Engineer: The target is a putative L-proline 4-hydroxylase from Cyclobacteriaceae: MLNKDQIDAYQEQGYLHLTSWLQGDALVQIKEAIEKIEKLDGPEFFREKNSQKIRTVFAPEKFDASILELLEKSSLPILISQLLNTEFYLFQSKLNTKSSLESGVWSWHQDFKFWKEDGMIAPNALTVAILLSDVEVANGPVLAIPSSHKEGEVESYLNNPDGVHDENLKYMITQSTLAKMVKKHSPIIPFTGKAGDVHIFHCNLLHSSYQNMGVEDRKLLMFTFNPTDNIKEVTEPRPDYMVKRNRTALNPN

The starting nanobody is: QVQLQESGGGLVQAGGSLRLSCTTSGFTLSGYTMSWFRQAPGEEREFVGAIIGRGGNTNYADSVKGRFTISRDNAKNTFYLQMNSLKTEDTAVYYCAAQPLGYPYGSSPDTWDYWGQGTQVTVSS

Here is the predicted structure of the unmutated complex.
Amino acid sequence: MLNKDQIDAYQEQGYLHLTSWLQGDALVQIKEAIEKIEKLDGPEFFREKNSQKIRTVFAPEKFDASILELLEKSSLPILISQLLNTEFYLFQSKLNTKSSLESGVWSWHQDFKFWKEDGMIAPNALTVAILLSDVEVANGPVLAIPSSHKEGEVESYLNNPDGVHDENLKYMITQSTLAKMVKKHSPIIPFTGKAGDVHIFHCNLLHSSYQNMGVEDRKLLMFTFNPTDNIKEVTEPRPDYMVKRNRTALNPN
Amino acid sequence: QVQLQESGGGLVQAGGSLRLSCTTSGFTLSGYTMSWFRQAPGEEREFVGAIIGRGGNTNYADSVKGRFTISRDNAKNTFYLQMNSLKTEDTAVYYCAAQPLGYPYGSSPDTWDYWGQGTQVTVSS
Repeated sequence: MLNKDQIDAYQEQGYLHLTSWLQGDALVQIKEAIEKIEKLDGPEFFREKNSQKIRTVFAPEKFDASILELLEKSSLPILISQLLNTEFYLFQSKLNTKSSLESGVWSWHQDFKFWKEDGMIAPNALTVAILLSDVEVANGPVLAIPSSHKEGEVESYLNNPDGVHDENLKYMITQSTLAKMVKKHSPIIPFTGKAGDVHIFHCNLLHSSYQNMGVEDRKLLMFTFNPTDNIKEVTEPRPDYMVKRNRTALNPN
Repeated sequence: QVQLQESGGGLVQAGGSLRLSCTTSGFTLSGYTMSWFRQAPGEEREFVGAIIGRGGNTNYADSVKGRFTISRDNAKNTFYLQMNSLKTEDTAVYYCAAQPLGYPYGSSPDTWDYWGQGTQVTVSS
């Protein structure tokens, strides 16, 4: 269970780092499951334009039951219930991979801007990122601006108003807005750690990631949780593997 | 005004059972996460377990898991701790606590906004 310092840190800075959360045979089992999944293909698999290496696999639990078992049988539902203190469901799951020497950049954004279009009502979701590899500053870690979740939704512009978005973000944050956020909330921090570590972050935390200049792939298994009453129907829903619509509440263990 | 009052404490032999009650007033139970804490002499208050939100899912400390059961009766505004297979280590003052939904809760006492006065449980060998 989270203590007061951990809860206060999450509320104040918009993220939390748990060291050595997944260990031993459980970590080995999940890494092996992910390695098998990485050999598959399908609509859930999004690849880098030039290298064709995996960038994102949505809903990896569709391909190996051990991934959903990790979610349901671990302390994770308890930790999420402590932070949200309401009924919640799995909104999105994905494997994010940044291959060695791959550009793989994710521009500065807040997730809620995109999830609003999926029907998310208020910025009350959070994401859990489980490190499946060691991540050092050279490996293209997620970068975050501490406390930026308290700014609410920052100003953005429509980058591609007329069409299907490719791997570039539909909404972009202006350089002047980013500069103000960085000056107000300095320093920027990298989400580094060892395989088995967890980062939890608020859906309005401003974050990005740069290219992987290291020799090892960076692999993150990510789960996003949303309150069961924080969703509405939309006219043009994304595929179920991108945005889950089964609102069955997860049970804390 | 929110009020919580524990009852049902007492002396019991090791291996025995006891049920604690927490009667609440000034709020609706389904709008709160409710918990039990305990404090042994010279120790800090420790988390025992909680019943979470409207769904009523429960979470227990490892030291009591499988022996203690938390339940509630919304119609009676009463929250319960059923303690089975009691050990001398379970001797403590037991407190009920409440946290409004939407506000984080944790293992530390200061993550809970509302408290009862406590009831003594003594487990003799």

Analyst: All structures and effects on binding here are computed, not measured.

Engineer: Does the S107T variant show enhanced affinity over the start?

Analyst: No, predicted affinity is greatly diminished. In CDR3, S107 lies against target M1 and hydrogen-bonds to the backbone of target L2. Threonine leaves no reliable binding mode, perhaps because its extra methyl lacks room.

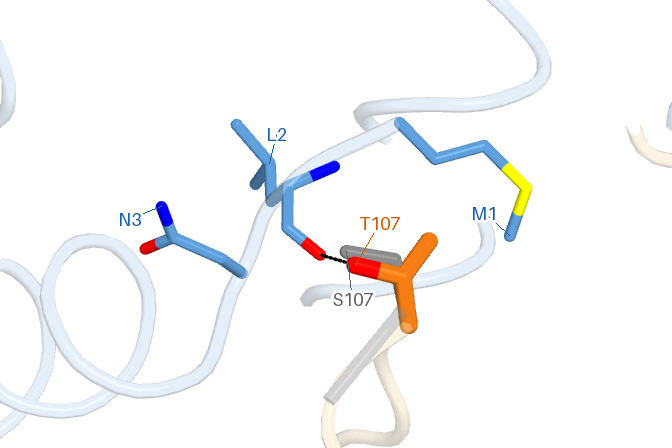
S107T beside target M1, L2 and N3, with the old side chain gray, the new orange and target residues blue. In every panel, a dashed line is a polar contact in that particular model; the text follows the consensus of the predictions, so the two can differ.

Engineer: With S108R, would the complex be more or less stable?

Analyst: Far less stable, as modelled. S108 rests on target K4 and hydrogen-bonds to its backbone. Arginine's placement is uncertain, but a long, positive side chain probably sits badly beside lysine.

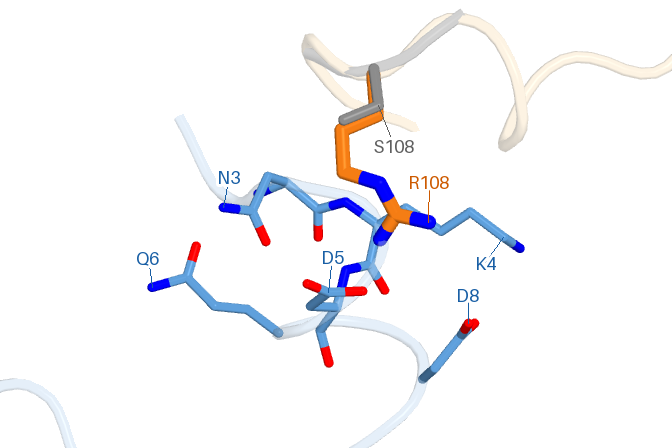
S108R overlaid on the earlier pose, near target K4 and D5.

Engineer: True or false: Y103K with Y105S would boost affinity.

Analyst: False; predicted affinity plunges. The backbone of Y103 bonds to target N85, while Y105 nestles against target S81, Q82 and N85, hydrogen-bonding to the first two. The variant has no dependable pose, and either mutation could be responsible.

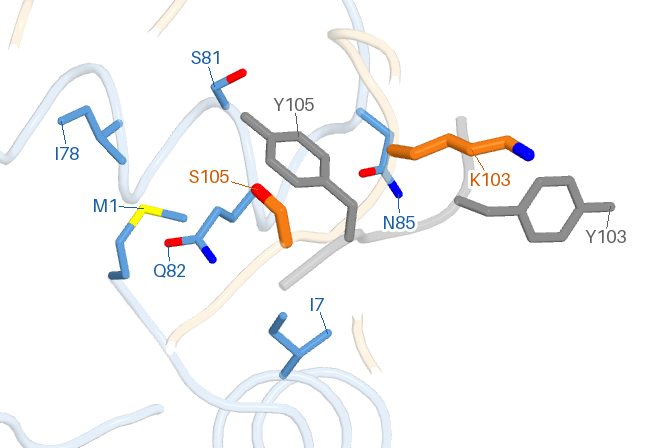
Y105S and Y103K with target S81, Q82 and N85.

Engineer: S107I: gain, loss, or wash?

Analyst: A large predicted loss, with no clear docking. Isoleucine removes the hydroxyl near target L2. Threonine keeps one and also fares badly, so branched bulk is the likelier problem.

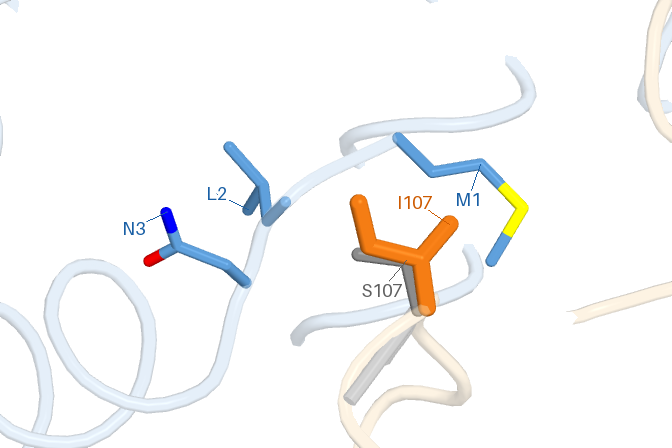
S107I overlaid on the earlier pose, near target M1 and L2.

Engineer: Is the N57Y, P104W version a better binder than the parent sequence?

Analyst: No, it's predicted to be much poorer, and its contacts are unresolved. N57 in CDR2 touches target N251 and P252, and P104 fits against target I7, Q11 and L83. Tryptophan might overfill that patch, though it isn't tested alone.

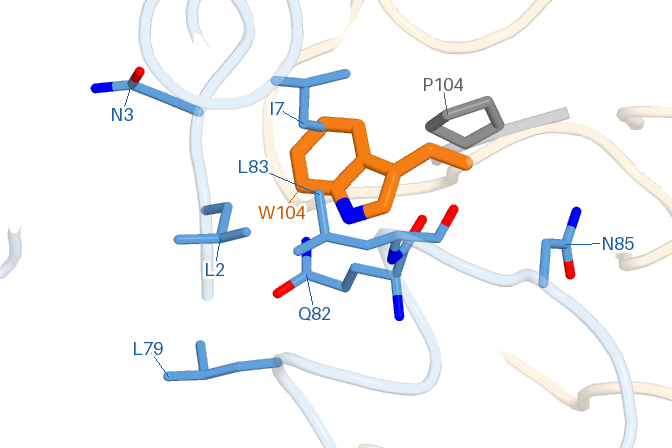
P104W overlaid on the earlier pose, near target I7 and L83.

Engineer: Does G55T with Y105F improve or worsen binding?

Analyst: It sharply worsens predicted binding, leaving no trustworthy pose. The backbone of CDR2's G55 bonds to target E87, and threonine may strain it. Phenylalanine lacks the hydroxyl that Y105 offers target S81. Either could matter.

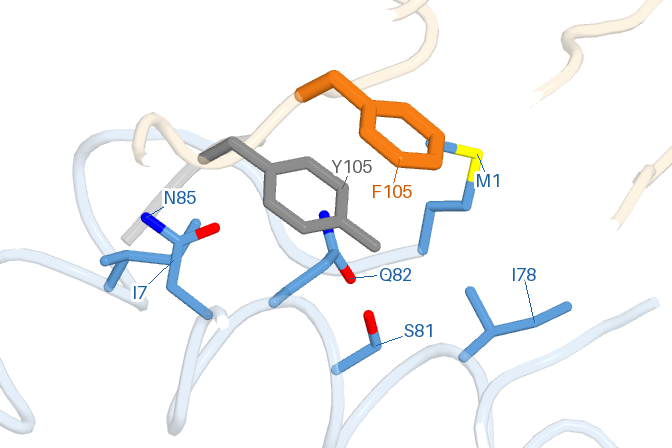
Y105F with target S81, Q82 and N85.

Engineer: Does G106I with S108L enhance affinity?

Analyst: No, computed affinity drops steeply. G106 grazes target M1, L2, I7 and Q82, where isoleucine may not fit, and leucine cannot replace serine's bond to target K4. Without a credible pose, both explanations are inferences.

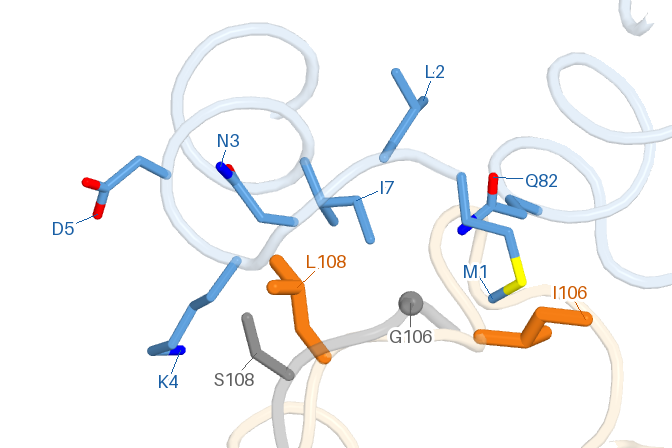
S108L and G106I overlaid on the earlier pose, near target L2, K4 and Q82.

Engineer: Would I52L with Q99R make the complex more or less stable?

Analyst: Less stable, by prediction. I52 in CDR2 leans on target P252, and Q99 in CDR3 brushes target N85. The variant can't be placed reliably, so the cause is unclear.

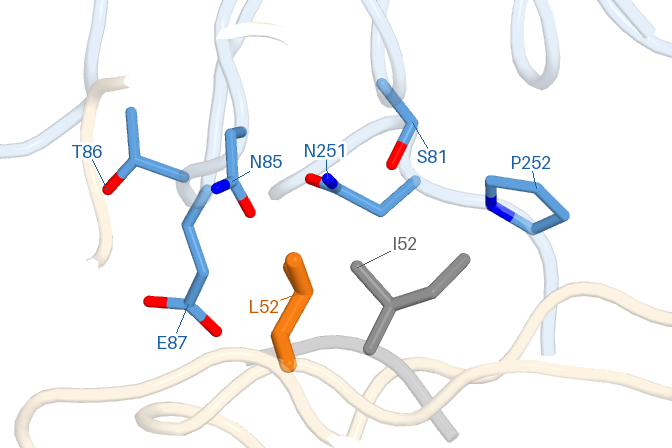
I52L with target S81, N85 and P252.

Engineer: True or false: Y103K alone would boost affinity.

Analyst: True, predicted affinity rises, and this becomes the parent sequence. Lysine keeps the same backbone bond to target N85, so contacts don't explain the gain. The result does implicate Y105S in the earlier pairing.

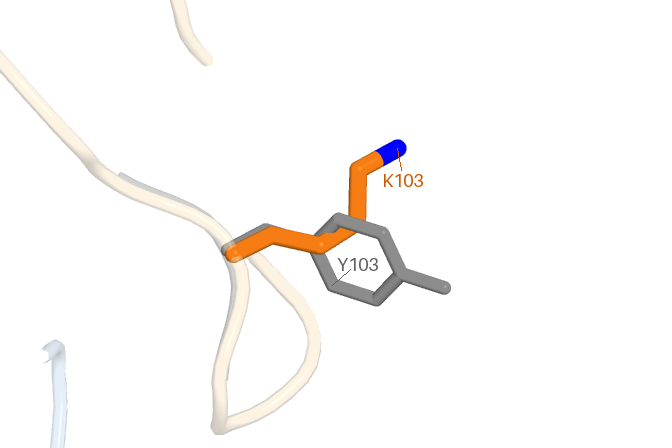
Y103K, with no target residue close enough to draw.

Engineer: N59I with G102T: gain, loss, or wash?

Analyst: A heavy predicted loss, with no settled pose. N59 in CDR2 skims target M1 and I78, while G102 bonds backbone to backbone with target N85. Threonine may disturb that geometry, but this round can't separate the mutations.

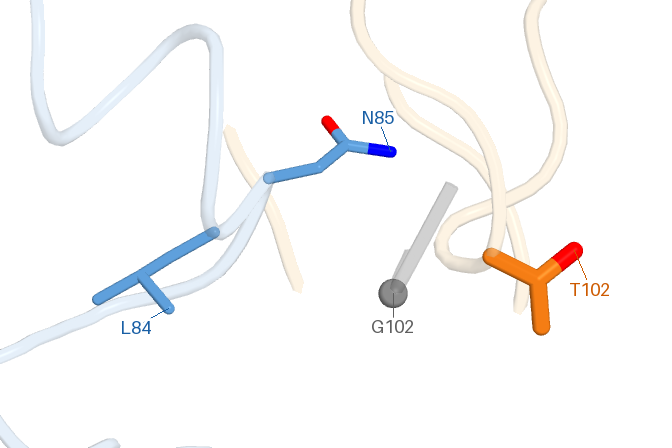
G102T beside target L84 and N85.

Engineer: Is the R54Y, G106F version a better binder?

Analyst: No, it's expected to be far poorer, and its position is uncertain. Tyrosine cannot keep the salt bridge from CDR2's R54 to target D229, and phenylalanine may crowd the space around G106. Both could contribute.

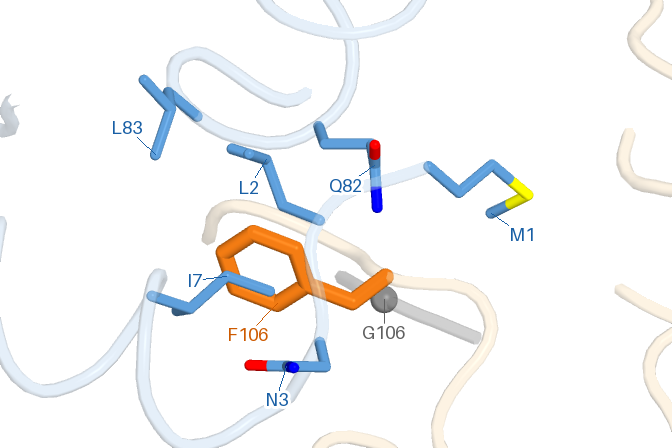
G106F overlaid on the earlier pose, near target L2, I7 and Q82.

Engineer: Does D110Y improve or worsen binding?

Analyst: It greatly worsens modelled binding. D110 in CDR3 lies against target K4, whereas tyrosine yields no convincing complex. Aspartate's negative charge plausibly suits that lysine.

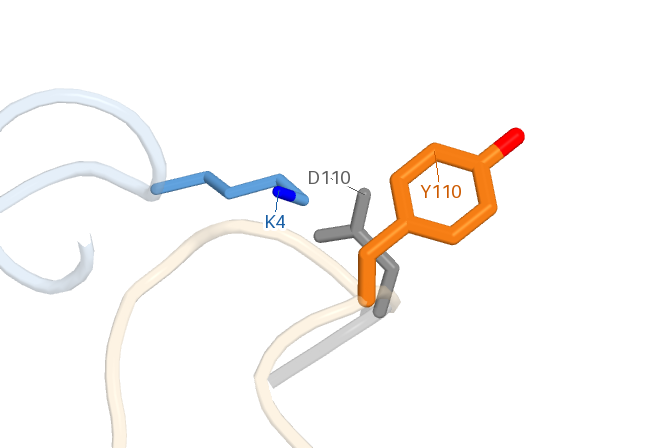
D110Y beside target K4.

Engineer: Does Q99Y enhance affinity over the parent sequence?

Analyst: No, predicted affinity is much diminished. Glutamine only just reaches target N85, and tyrosine leaves the docking unresolved. Its rigid ring might disrupt the base of CDR3.

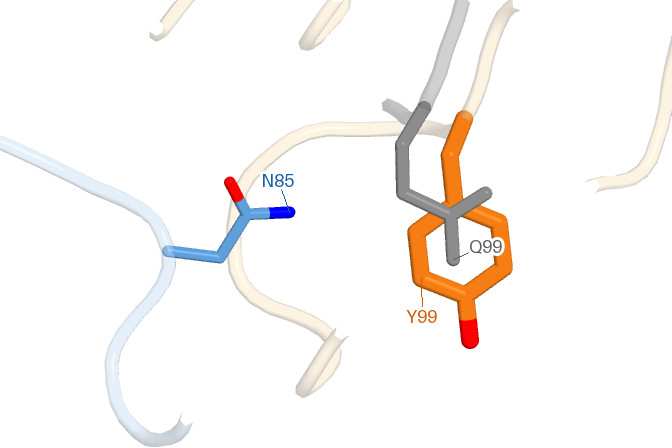
Q99Y beside target N85.

Engineer: With N57F and S107G, would the complex be more or less stable?

Analyst: More stable, as computed, so both join the parent sequence. Position 57 trades a hydrogen bond to target N251 for ring packing there, and still touches target P252. S107, which in the outgoing parent simply rests on target M1, becomes a glycine lightly touching target M1, L2 and Q82. That fits the idea of a cramped site, but neither mutation earns sole credit.

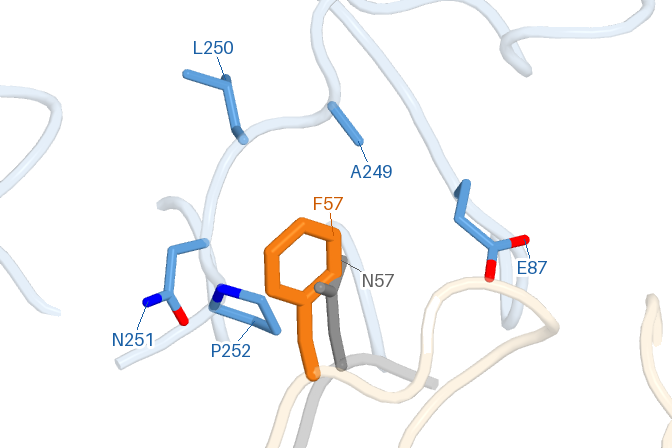
N57F beside target N251 and P252.

Engineer: True or false: K103S would boost affinity.

Analyst: False; predicted affinity falls, so lysine stays. Serine retains the backbone bond to target N85, leaving the preference unexplained by contacts.

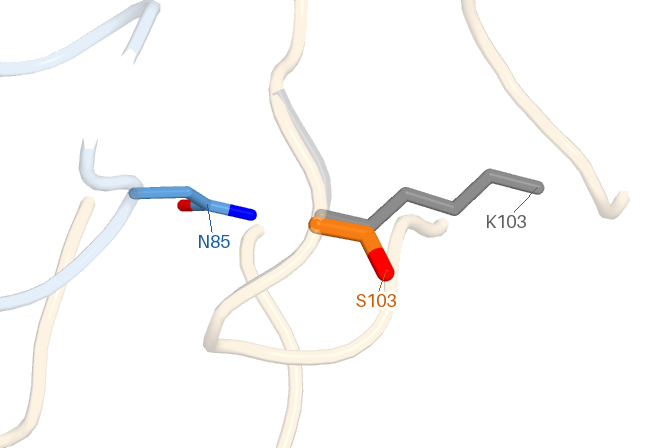
K103S beside target N85.

Engineer: Q99L: gain, loss, or wash?

Analyst: A predicted gain, and it's carried forward. Leucine, like glutamine, merely brushes target N85. Elsewhere, binder I52, F57 and N59 gain packing against target S81, I78 and M1, respectively, while binder T111 loses target K4. Leucine may subtly reseat the loops where the larger tyrosine and arginine don't fit.

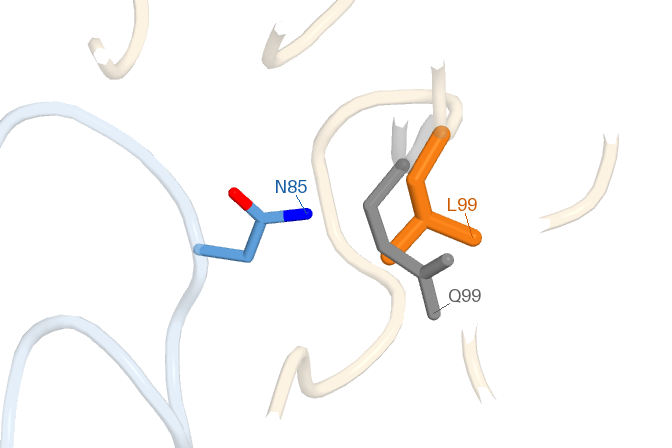
Q99L beside target N85.

Engineer: Which variant ranks highest overall?

Analyst: The one carrying N57F, Q99L, Y103K and S107G, with a confidently modelled interface and far better predicted binding than the start: QVQLQESGGGLVQAGGSLRLSCTTSGFTLSGYTMSWFRQAPGEEREFVGAIIGRGGFTNYADSVKGRFTISRDNAKNTFYLQMNSLKTEDTAVYYCAALPLGKPYGGSPDTWDYWGQGTQVTVSS

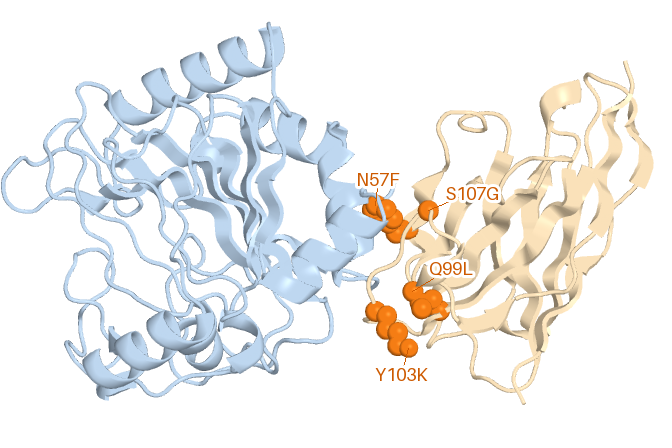
The final complex, with the target pale blue, the binder pale orange and side chains that differ from the start as orange spheres.

Engineer: What does this target want from a binder?

Analyst: The predictions favor a close-fitting CDR3. Binder P104 covers target I7, Q11 and L83, and Y105 supplies a ring and hydroxyl at target S81 and Q82. Target N85 takes hydrogen bonds from binder T33 and the backbones of P100, G102 and K103. Small, polar S108 and acidic D110 suit target K4, while framework F47 meets target M1.

They also favor leucine at binder position 99, lysine at 103, and phenylalanine at 57 paired with glycine at 107. That phenylalanine ends up on a largely hydrophobic patch of target P77, I78, S81, F88 and P252.

Avoid branched residues at 107, arginine at 108, tyrosine at 99 or 110, and serine at 103 or 105. Keeping the glycines at 55, 102 and 106 also looks prudent, though that evidence comes only from paired mutations.